The target is a DUF1987 domain-containing protein from Bacteroidota.

Target sequence: MDDLILKGSSVTPFVRLTASGEMNFQGRCIPENPQELFDELISWFNEYAVSPAAKTVLTFRFEYLNSASVKNVLHLLKTLVELLGDASELIVRWVYEEDDEIILEAGESLQMLLKIPFEFVPVPES

Starting nanobody, numbered sequentially along the chain: QVQLVESGGGLVQVGGSLRLSCVVSGSVTKLLLVGWYRQAPGKRREMVADIFGGVFISYAGSVKGRFTISRDNAKKTSYLQMNNVKPEDTGVYYCRLDDKDDYWGQGTQVTVSS

Predicted complex (target, then binder):
Amino acid sequence: MDDLILKGSSVTPFVRLTASGEMNFQGRCIPENPQELFDELISWFNEYAVSPAAKTVLTFRFEYLNSASVKNVLHLLKTLVELLGDASELIVRWVYEEDDEIILEAGESLQMLLKIPFEFVPVPES
Amino acid sequence: QVQLVESGGGLVQVGGSLRLSCVVSGSVTKLLLVGWYRQAPGKRREMVADIFGGVFISYAGSVKGRFTISRDNAKKTSYLQMNNVKPEDTGVYYCRLDDKDDYWGQGTQVTVSS
């Protein structure tokens, strides 16, 4: 299957999903209605889950999140847990600027609500 | 097991105020994703307000500026402060908690009368 690449916008992130199991999200995720974006991602993952890579690693590097988007990230991750089951090892890498308490807390809250391993990766502020 | 109990509902005059409470019991440490929903007669249940984590708060457009959601993790309680109520705020108000599973309370009736 082909990679999904979304260039992003001023309010939507860059996204790259690969059949090799590397999934990258970067930038601002503050759309008023994020469901269109996340429904497209879920559609891709439904196809990916038919023959997933042995290891599925989602790397999130958000600069900004709004409330609707963080709830959609939670829904996406819950969906992936169900889709992948034991067929792929699901890991979240949460990349955040060291002084961004809001982004860090969002990742910590997601980790507490989910049953999947998180790696928290601090980076220098820009 | 996790249980949610709403209270504070009742009859309130148009323009008045009411405070709803939702007490959570059971094996829950923090109310990380907690919210309030309502259902008017003949309508679908709709989100009113919710809190995700420490800082992410959402309101339905119809209640923004009039309602305030809050949470006390030490008491495992969520509050919905309803100010300047309108007839369209009438309905059954439900507390919802997402904590690995989805939990709902039984609901509390709010009736706005003129």

Every structure and outcome here is a computer prediction, and none comes from a laboratory measurement.

## Design 1: F56S

The F56S variant is predicted to be far less able to bind the target. In the starting nanobody, Phe56 of CDR2 lies against the target's Leu65, Asn66, Ser67, Val70, Ile102 and Ala106. With serine there, the binder cannot be placed reliably, probably because a small polar side chain leaves this largely hydrophobic patch uncovered. The starting sequence remains the working design.

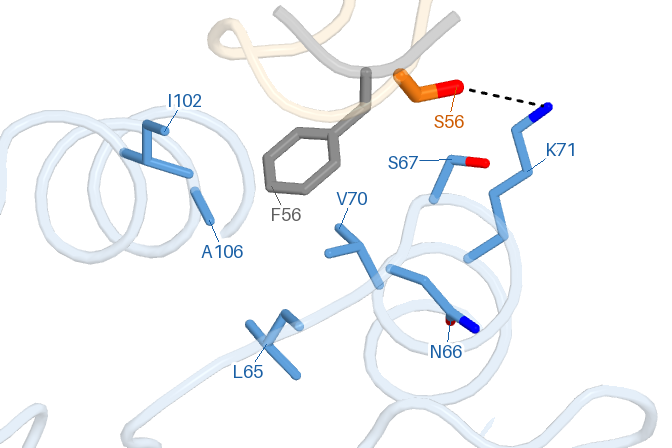
F56S is shown with the old side chain in gray, the new one in orange and target residues, including Leu65, Val70, Ile102 and Ala106, in blue. These views use one predicted model apiece and draw its polar contacts as dashes; the text follows the consensus of the predictions, so the two can differ.

## Design 2: F56I

Adding F56I to the binder should make binding much weaker, according to the prediction. Isoleucine keeps the position hydrophobic, yet again no dependable binding arrangement emerges. Hydrophobicity alone seems insufficient: a shorter, branched side chain may be unable to cover the surface that the flat ring of Phe56 spans.

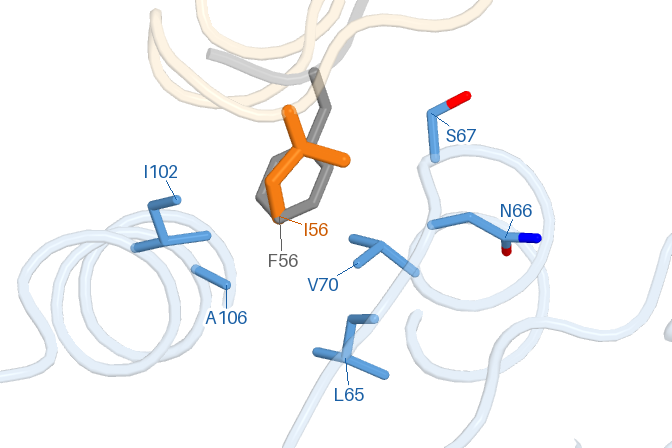
F56I is shown near the target's Leu65, Val70, Ile102 and Ala106.

## Design 3: L33F

Swapping in L33F is expected to leave the nanobody a stronger binder. Leu33, in CDR1, only grazes the target's Leu74 and Leu113, whereas Phe33 rests against the target's Lys71 and Leu74. The larger ring plausibly fills space that leucine leaves open, and lysine can be a good neighbor for it because the stem beneath its charged tip is nonpolar. L33F joins the working design.

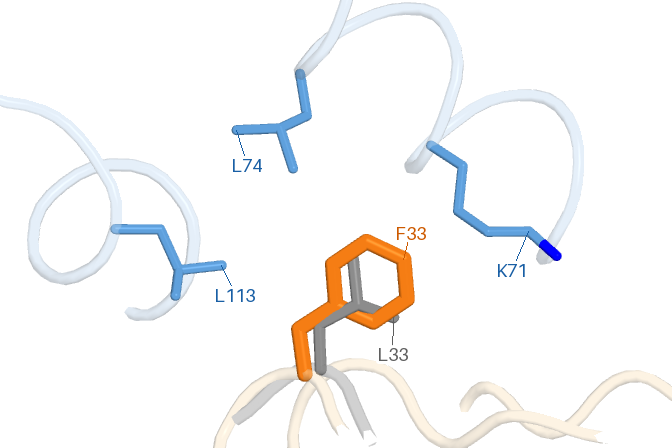
L33F is shown with the target's Lys71, Leu74 and Leu113.

## Design 4: G53T

Following G53T, the binder is predicted to hold the target far less tightly. Gly53 in CDR2 makes only glancing contact with the target's Glu105 and Ser109, and the threonine variant yields no trustworthy complex. A light contact need not mean spare room. Glycine allows close approach and unusual backbone angles, and this loop may depend on either.

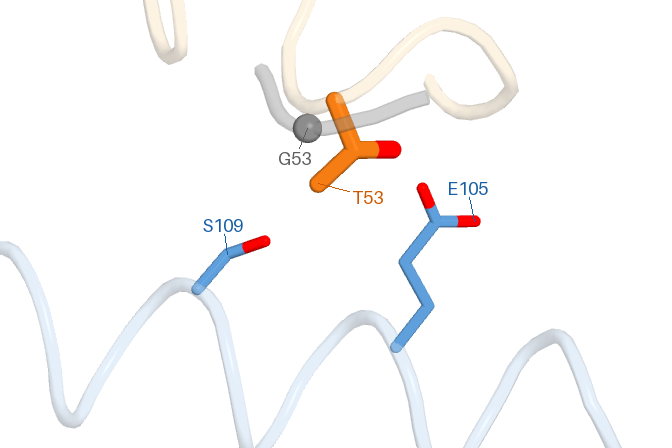
G53T is shown beside the target's Glu105 and Ser109.

## Design 5: I57T

The I57T variant is expected to be less able to bind the target. The binder's Ile57 hydrogen-bonds to the target's Ser67 through its backbone, and Thr57 does the same. The binder's Leu32 even gains a contact with the target's Ser109, so the contacts do not explain the decline. The working design keeps Ile57.

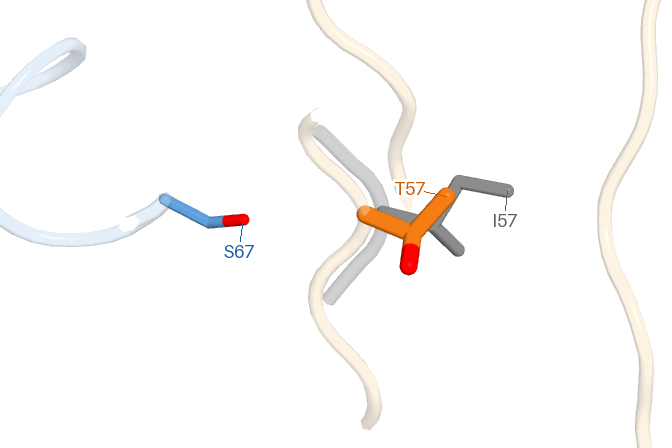
I57T is shown next to the target's Ser67.

## Design 6: D50W

Adding D50W is predicted to weaken binding greatly. Asp50, in CDR2, sits against the target's Lys71 and forms a salt bridge with it. Trp50 touches Lys71 and also reaches the target's Ser67, but it has no charge to offer, and a hydrogen bond from the binder's Ser58 to Lys71 disappears too. The added bulk apparently cannot make up for depriving the lysine of these polar partners.

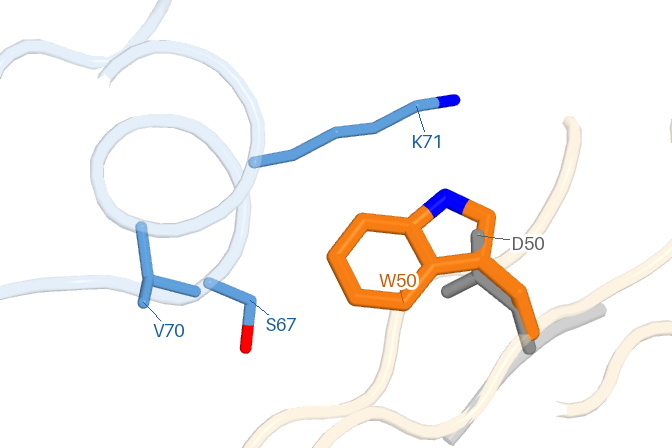
D50W is shown with the target's Ser67, Val70 and Lys71.

## Design 7: L32I

Swapping in L32I is predicted to give a stronger binder. Leu32 in CDR1 contacts the target's Met112 and Leu113; Ile32 keeps both and adds Ser109 on the same helix. The two side chains are equal in size, but isoleucine branches nearer the backbone, which may fit this helix face more closely. The working design now carries L33F+L32I.

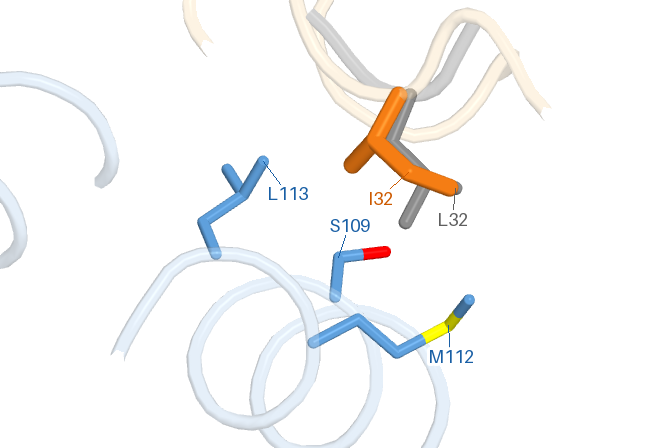
L32I is shown against the target's Ser109, Met112 and Leu113.

## Design 8: F56L

Following F56L, the binder is expected to grip the target much less tightly. In the working design, Phe56 covers the target's Leu65, Asn66, Ser67, Val70 and Ala106, of which Leu56 retains only Ser67 and Val70. The backbone hydrogen bond from the binder's Ile57 to Ser67 is also lost. As with isoleucine, an aliphatic side chain seems to lack the reach and flat face this patch calls for.

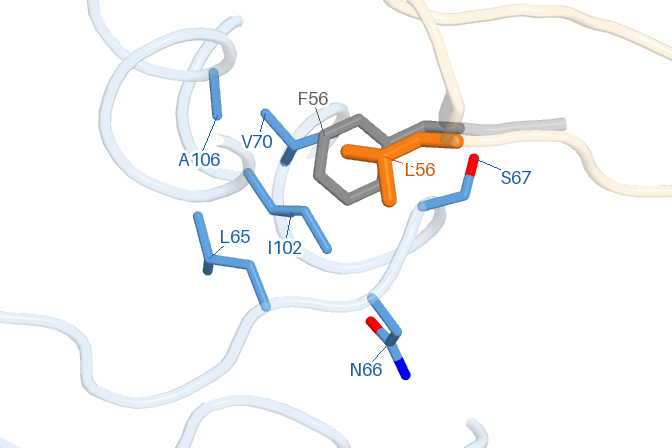
F56L is shown among the target's Leu65, Asn66, Ser67, Val70 and Ala106.

## Design 9: I32W

The I32W variant is predicted to be much less capable of binding. Trp32 meets the same target residues as Ile32, namely Ser109, Met112 and Leu113, but over in CDR2 the binder's Ile57 loses its backbone hydrogen bond to the target's Ser67. One reading is that the bulky indole shifts how the whole nanobody sits. Ile32 stays.

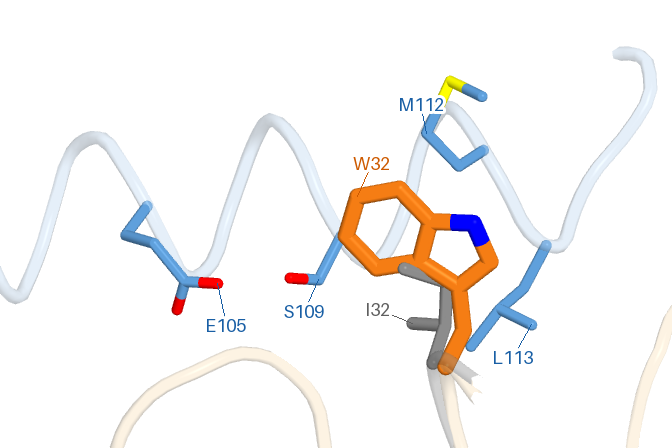
I32W is shown with the target's Glu105, Ser109, Met112 and Leu113.

## Design 10: D50L

Adding D50L should, by prediction, make binding far weaker. Leucine resembles aspartate in shape but cannot form the salt bridge to the target's Lys71, and the variant has no well-defined position on the target. Since both a large and a medium-sized uncharged replacement fare badly, the carboxylate of Asp50 is probably what matters.

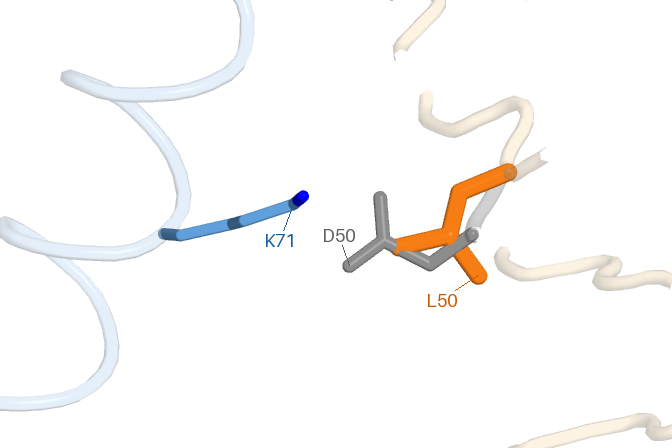
D50L is shown beside the target's Lys71.

## Design 11: F56W

Swapping in F56W is expected to leave a weaker binder. Trp56 keeps the target's Ser67, Val70 and Ala106 and reaches Ile102, but gives up Leu65 and Asn66. Elsewhere on the binder, Ser58 gains a hydrogen bond to the target's Ser67, and Lys100 gains a backbone-to-backbone one with the target's Leu113. Against that, the binder's Asp50 no longer nestles against the target's Lys71, and its Ile57 loses the bond to Ser67.

The predicted penalty is milder than for the nonaromatic replacements. This suggests that a ring suits the site, but that a double ring unsettles its neighbors.

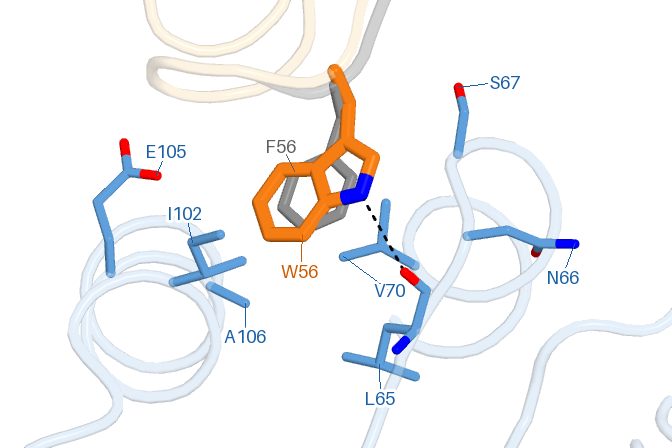
F56W is shown among the target's Leu65, Asn66, Ser67, Val70, Ile102 and Ala106.

## Design 12: F52G

Following F52G, the binder is predicted to bind far less tightly. Phe52 in CDR2 lies against the target's Val70, Ser109, Leu110 and Leu113, bridging separate helical stretches. Glycine removes the entire side chain, and no convincing complex is found. The mutation probably leaves a cavity in the hydrophobic middle of the interface and may also loosen the loop.

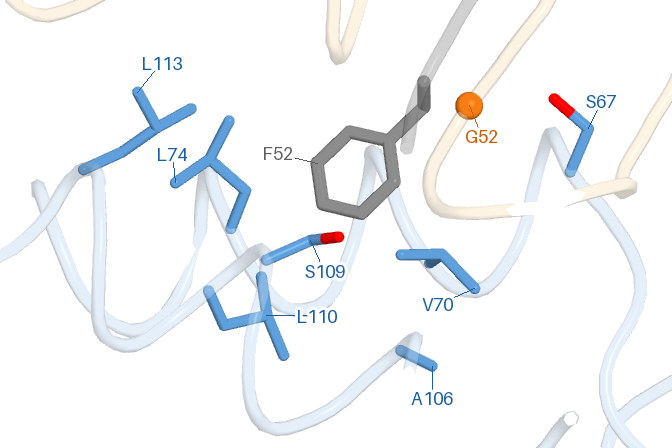
F52G is shown facing the target's Val70, Ser109, Leu110 and Leu113.

## Design 13: S58W

The S58W variant is expected to be far less able to bind. Ser58, in CDR2, hydrogen-bonds to the target's Lys71, the same lysine that pairs with the binder's Asp50. With tryptophan, the binder's placement becomes uncertain. Loss of the hydroxyl could be responsible, as could crowding, and this mutation cannot separate the two.

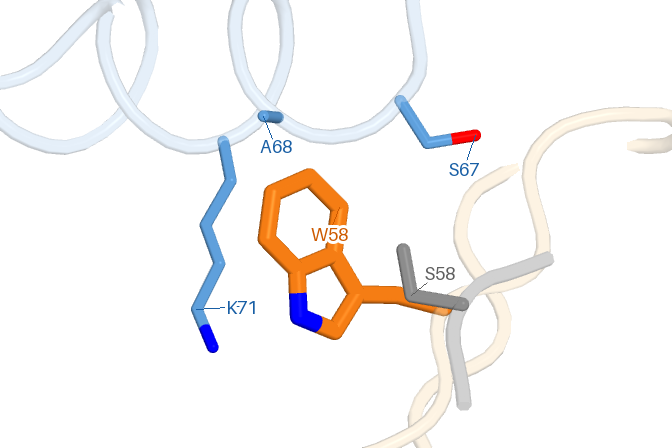
S58W is shown near the target's Ser67, Ala68 and Lys71.

## Design 14: S58V

Adding S58V is predicted to make binding much weaker. Val58 cannot hydrogen-bond to the target's Lys71 and only brushes its Ser67. The binder's Asp50 also loses its snug contact with Lys71, while its Val55 picks up the target's Ile102. Valine is far smaller than tryptophan, so the shared result points toward the missing hydroxyl as a likely cause. Ser58 stays.

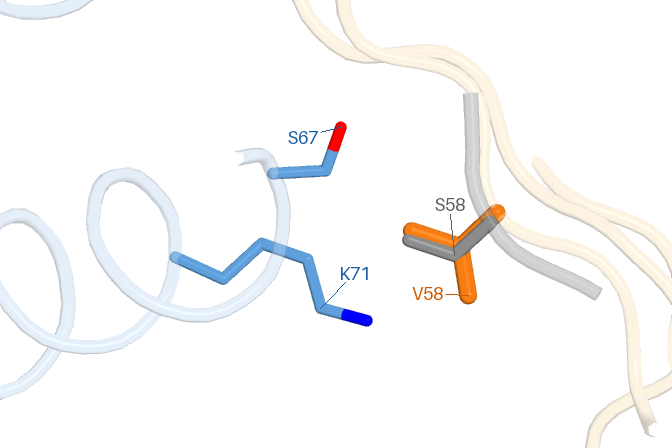
S58V is shown with the target's Ser67 and Lys71.

## Design 15: F56Y

Swapping in F56Y is expected to leave an about equally good binder. Like Phe56, Tyr56 covers the target's Leu65, Asn66, Ser67, Val70 and Ala106. Its hydroxyl appears to be tolerated without making a new hydrogen bond to the target, which supports the idea that the six-membered ring does the work. With no clear gain, the working design keeps phenylalanine.

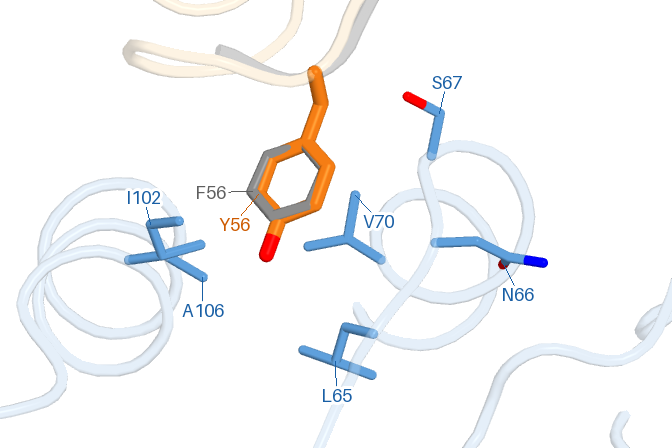
F56Y is shown among the target's Leu65, Asn66, Ser67, Val70 and Ala106.

## Design 16: G53Q

Following G53Q, the binder is predicted to hold on much less tightly. Where Gly53 scarcely meets the target, Gln53 lies against the target's Glu105 and hydrogen-bonds to its Ser109. These new contacts look favorable and do not account for the result. Taken with the threonine variant, it suggests that a side chain here costs more in loop shape or fit than it returns.

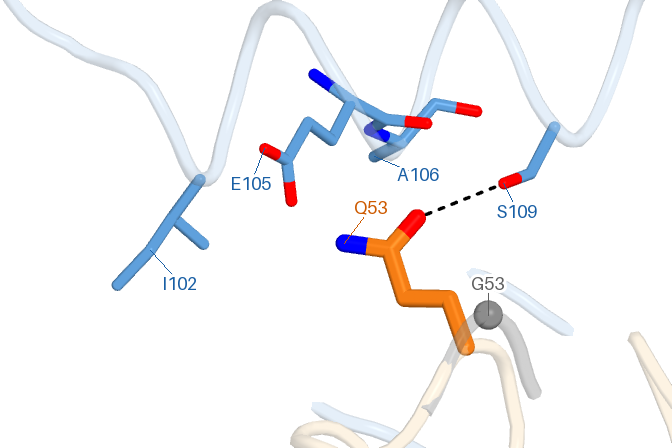
G53Q is shown with the target's Ile102, Glu105, Ala106 and Ser109.

## Design 17: I57T

The I57T variant, this time made with Ile32 in place, is again predicted to be less able to bind. Thr57 preserves the backbone hydrogen bond to the target's Ser67, so the contacts still offer no explanation. The isoleucine side chain may help support CDR2 from within the nanobody, though that is conjecture.

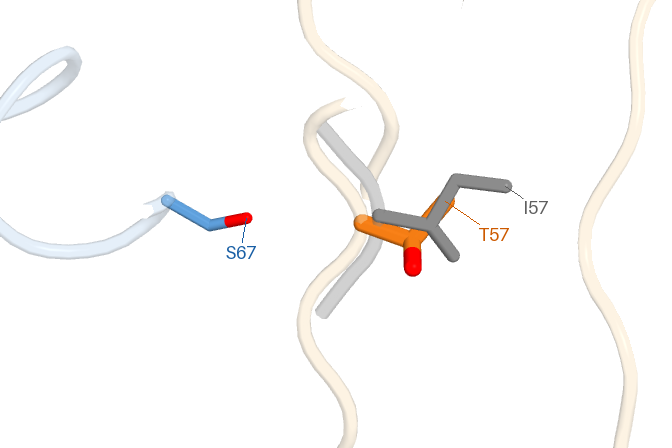
I57T is shown beside the target's Ser67 in the design carrying Ile32.

## The resulting nanobody

The best design overall is Design 7, which carries L33F+L32I. It is predicted to bind far better than the starting nanobody, although confidence in its modelled interface is only moderate.

Final sequence: QVQLVESGGGLVQVGGSLRLSCVVSGSVTKLIFVGWYRQAPGKRREMVADIFGGVFISYAGSVKGRFTISRDNAKKTSYLQMNNVKPEDTGVYYCRLDDKDDYWGQGTQVTVSS

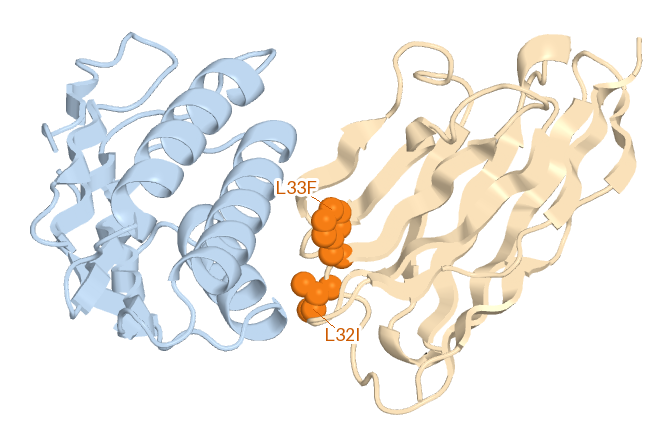
The final complex is shown with the target in pale blue, the binder in pale orange and the changed side chains, Ile32 and Phe33, as orange spheres.

## What this target wants from a binder

The predictions favor well-fitted hydrophobic side chains on the target's mostly helical face. Binder position 56 does best with phenylalanine or tyrosine, spanning from the target's loop at Leu65 and Asn66 to Val70 and Ala106. The binder's Phe52 covers the target's Val70, Leu110 and Leu113. In CDR1, the favored residues are isoleucine at 32, against the target's Ser109, Met112 and Leu113, and phenylalanine at 33, against its Lys71 and Leu74.

The predictions also favor polar partners for the target's Lys71: a negative charge at binder position 50 and a small hydrogen-bonding serine at 58. Position 57 bonds to the target's Ser67 through its backbone and does better as isoleucine than as threonine. In CDR3, Asp98 forms a salt bridge with the target's Lys78, while Lys100 touches the target's Lys115 and hydrogen-bonds to the backbone of its Met112. Neither was mutated, so their importance is untested.

The changes predicted to hurt include removing the ring at binder position 52 or 56, putting nonpolar residues at 50 or 58, replacing Gly53, and introducing tryptophan at 32 or 56. Extra contacts appear to help only when the existing packing and hydrogen bonds survive, and even then a gain is not assured.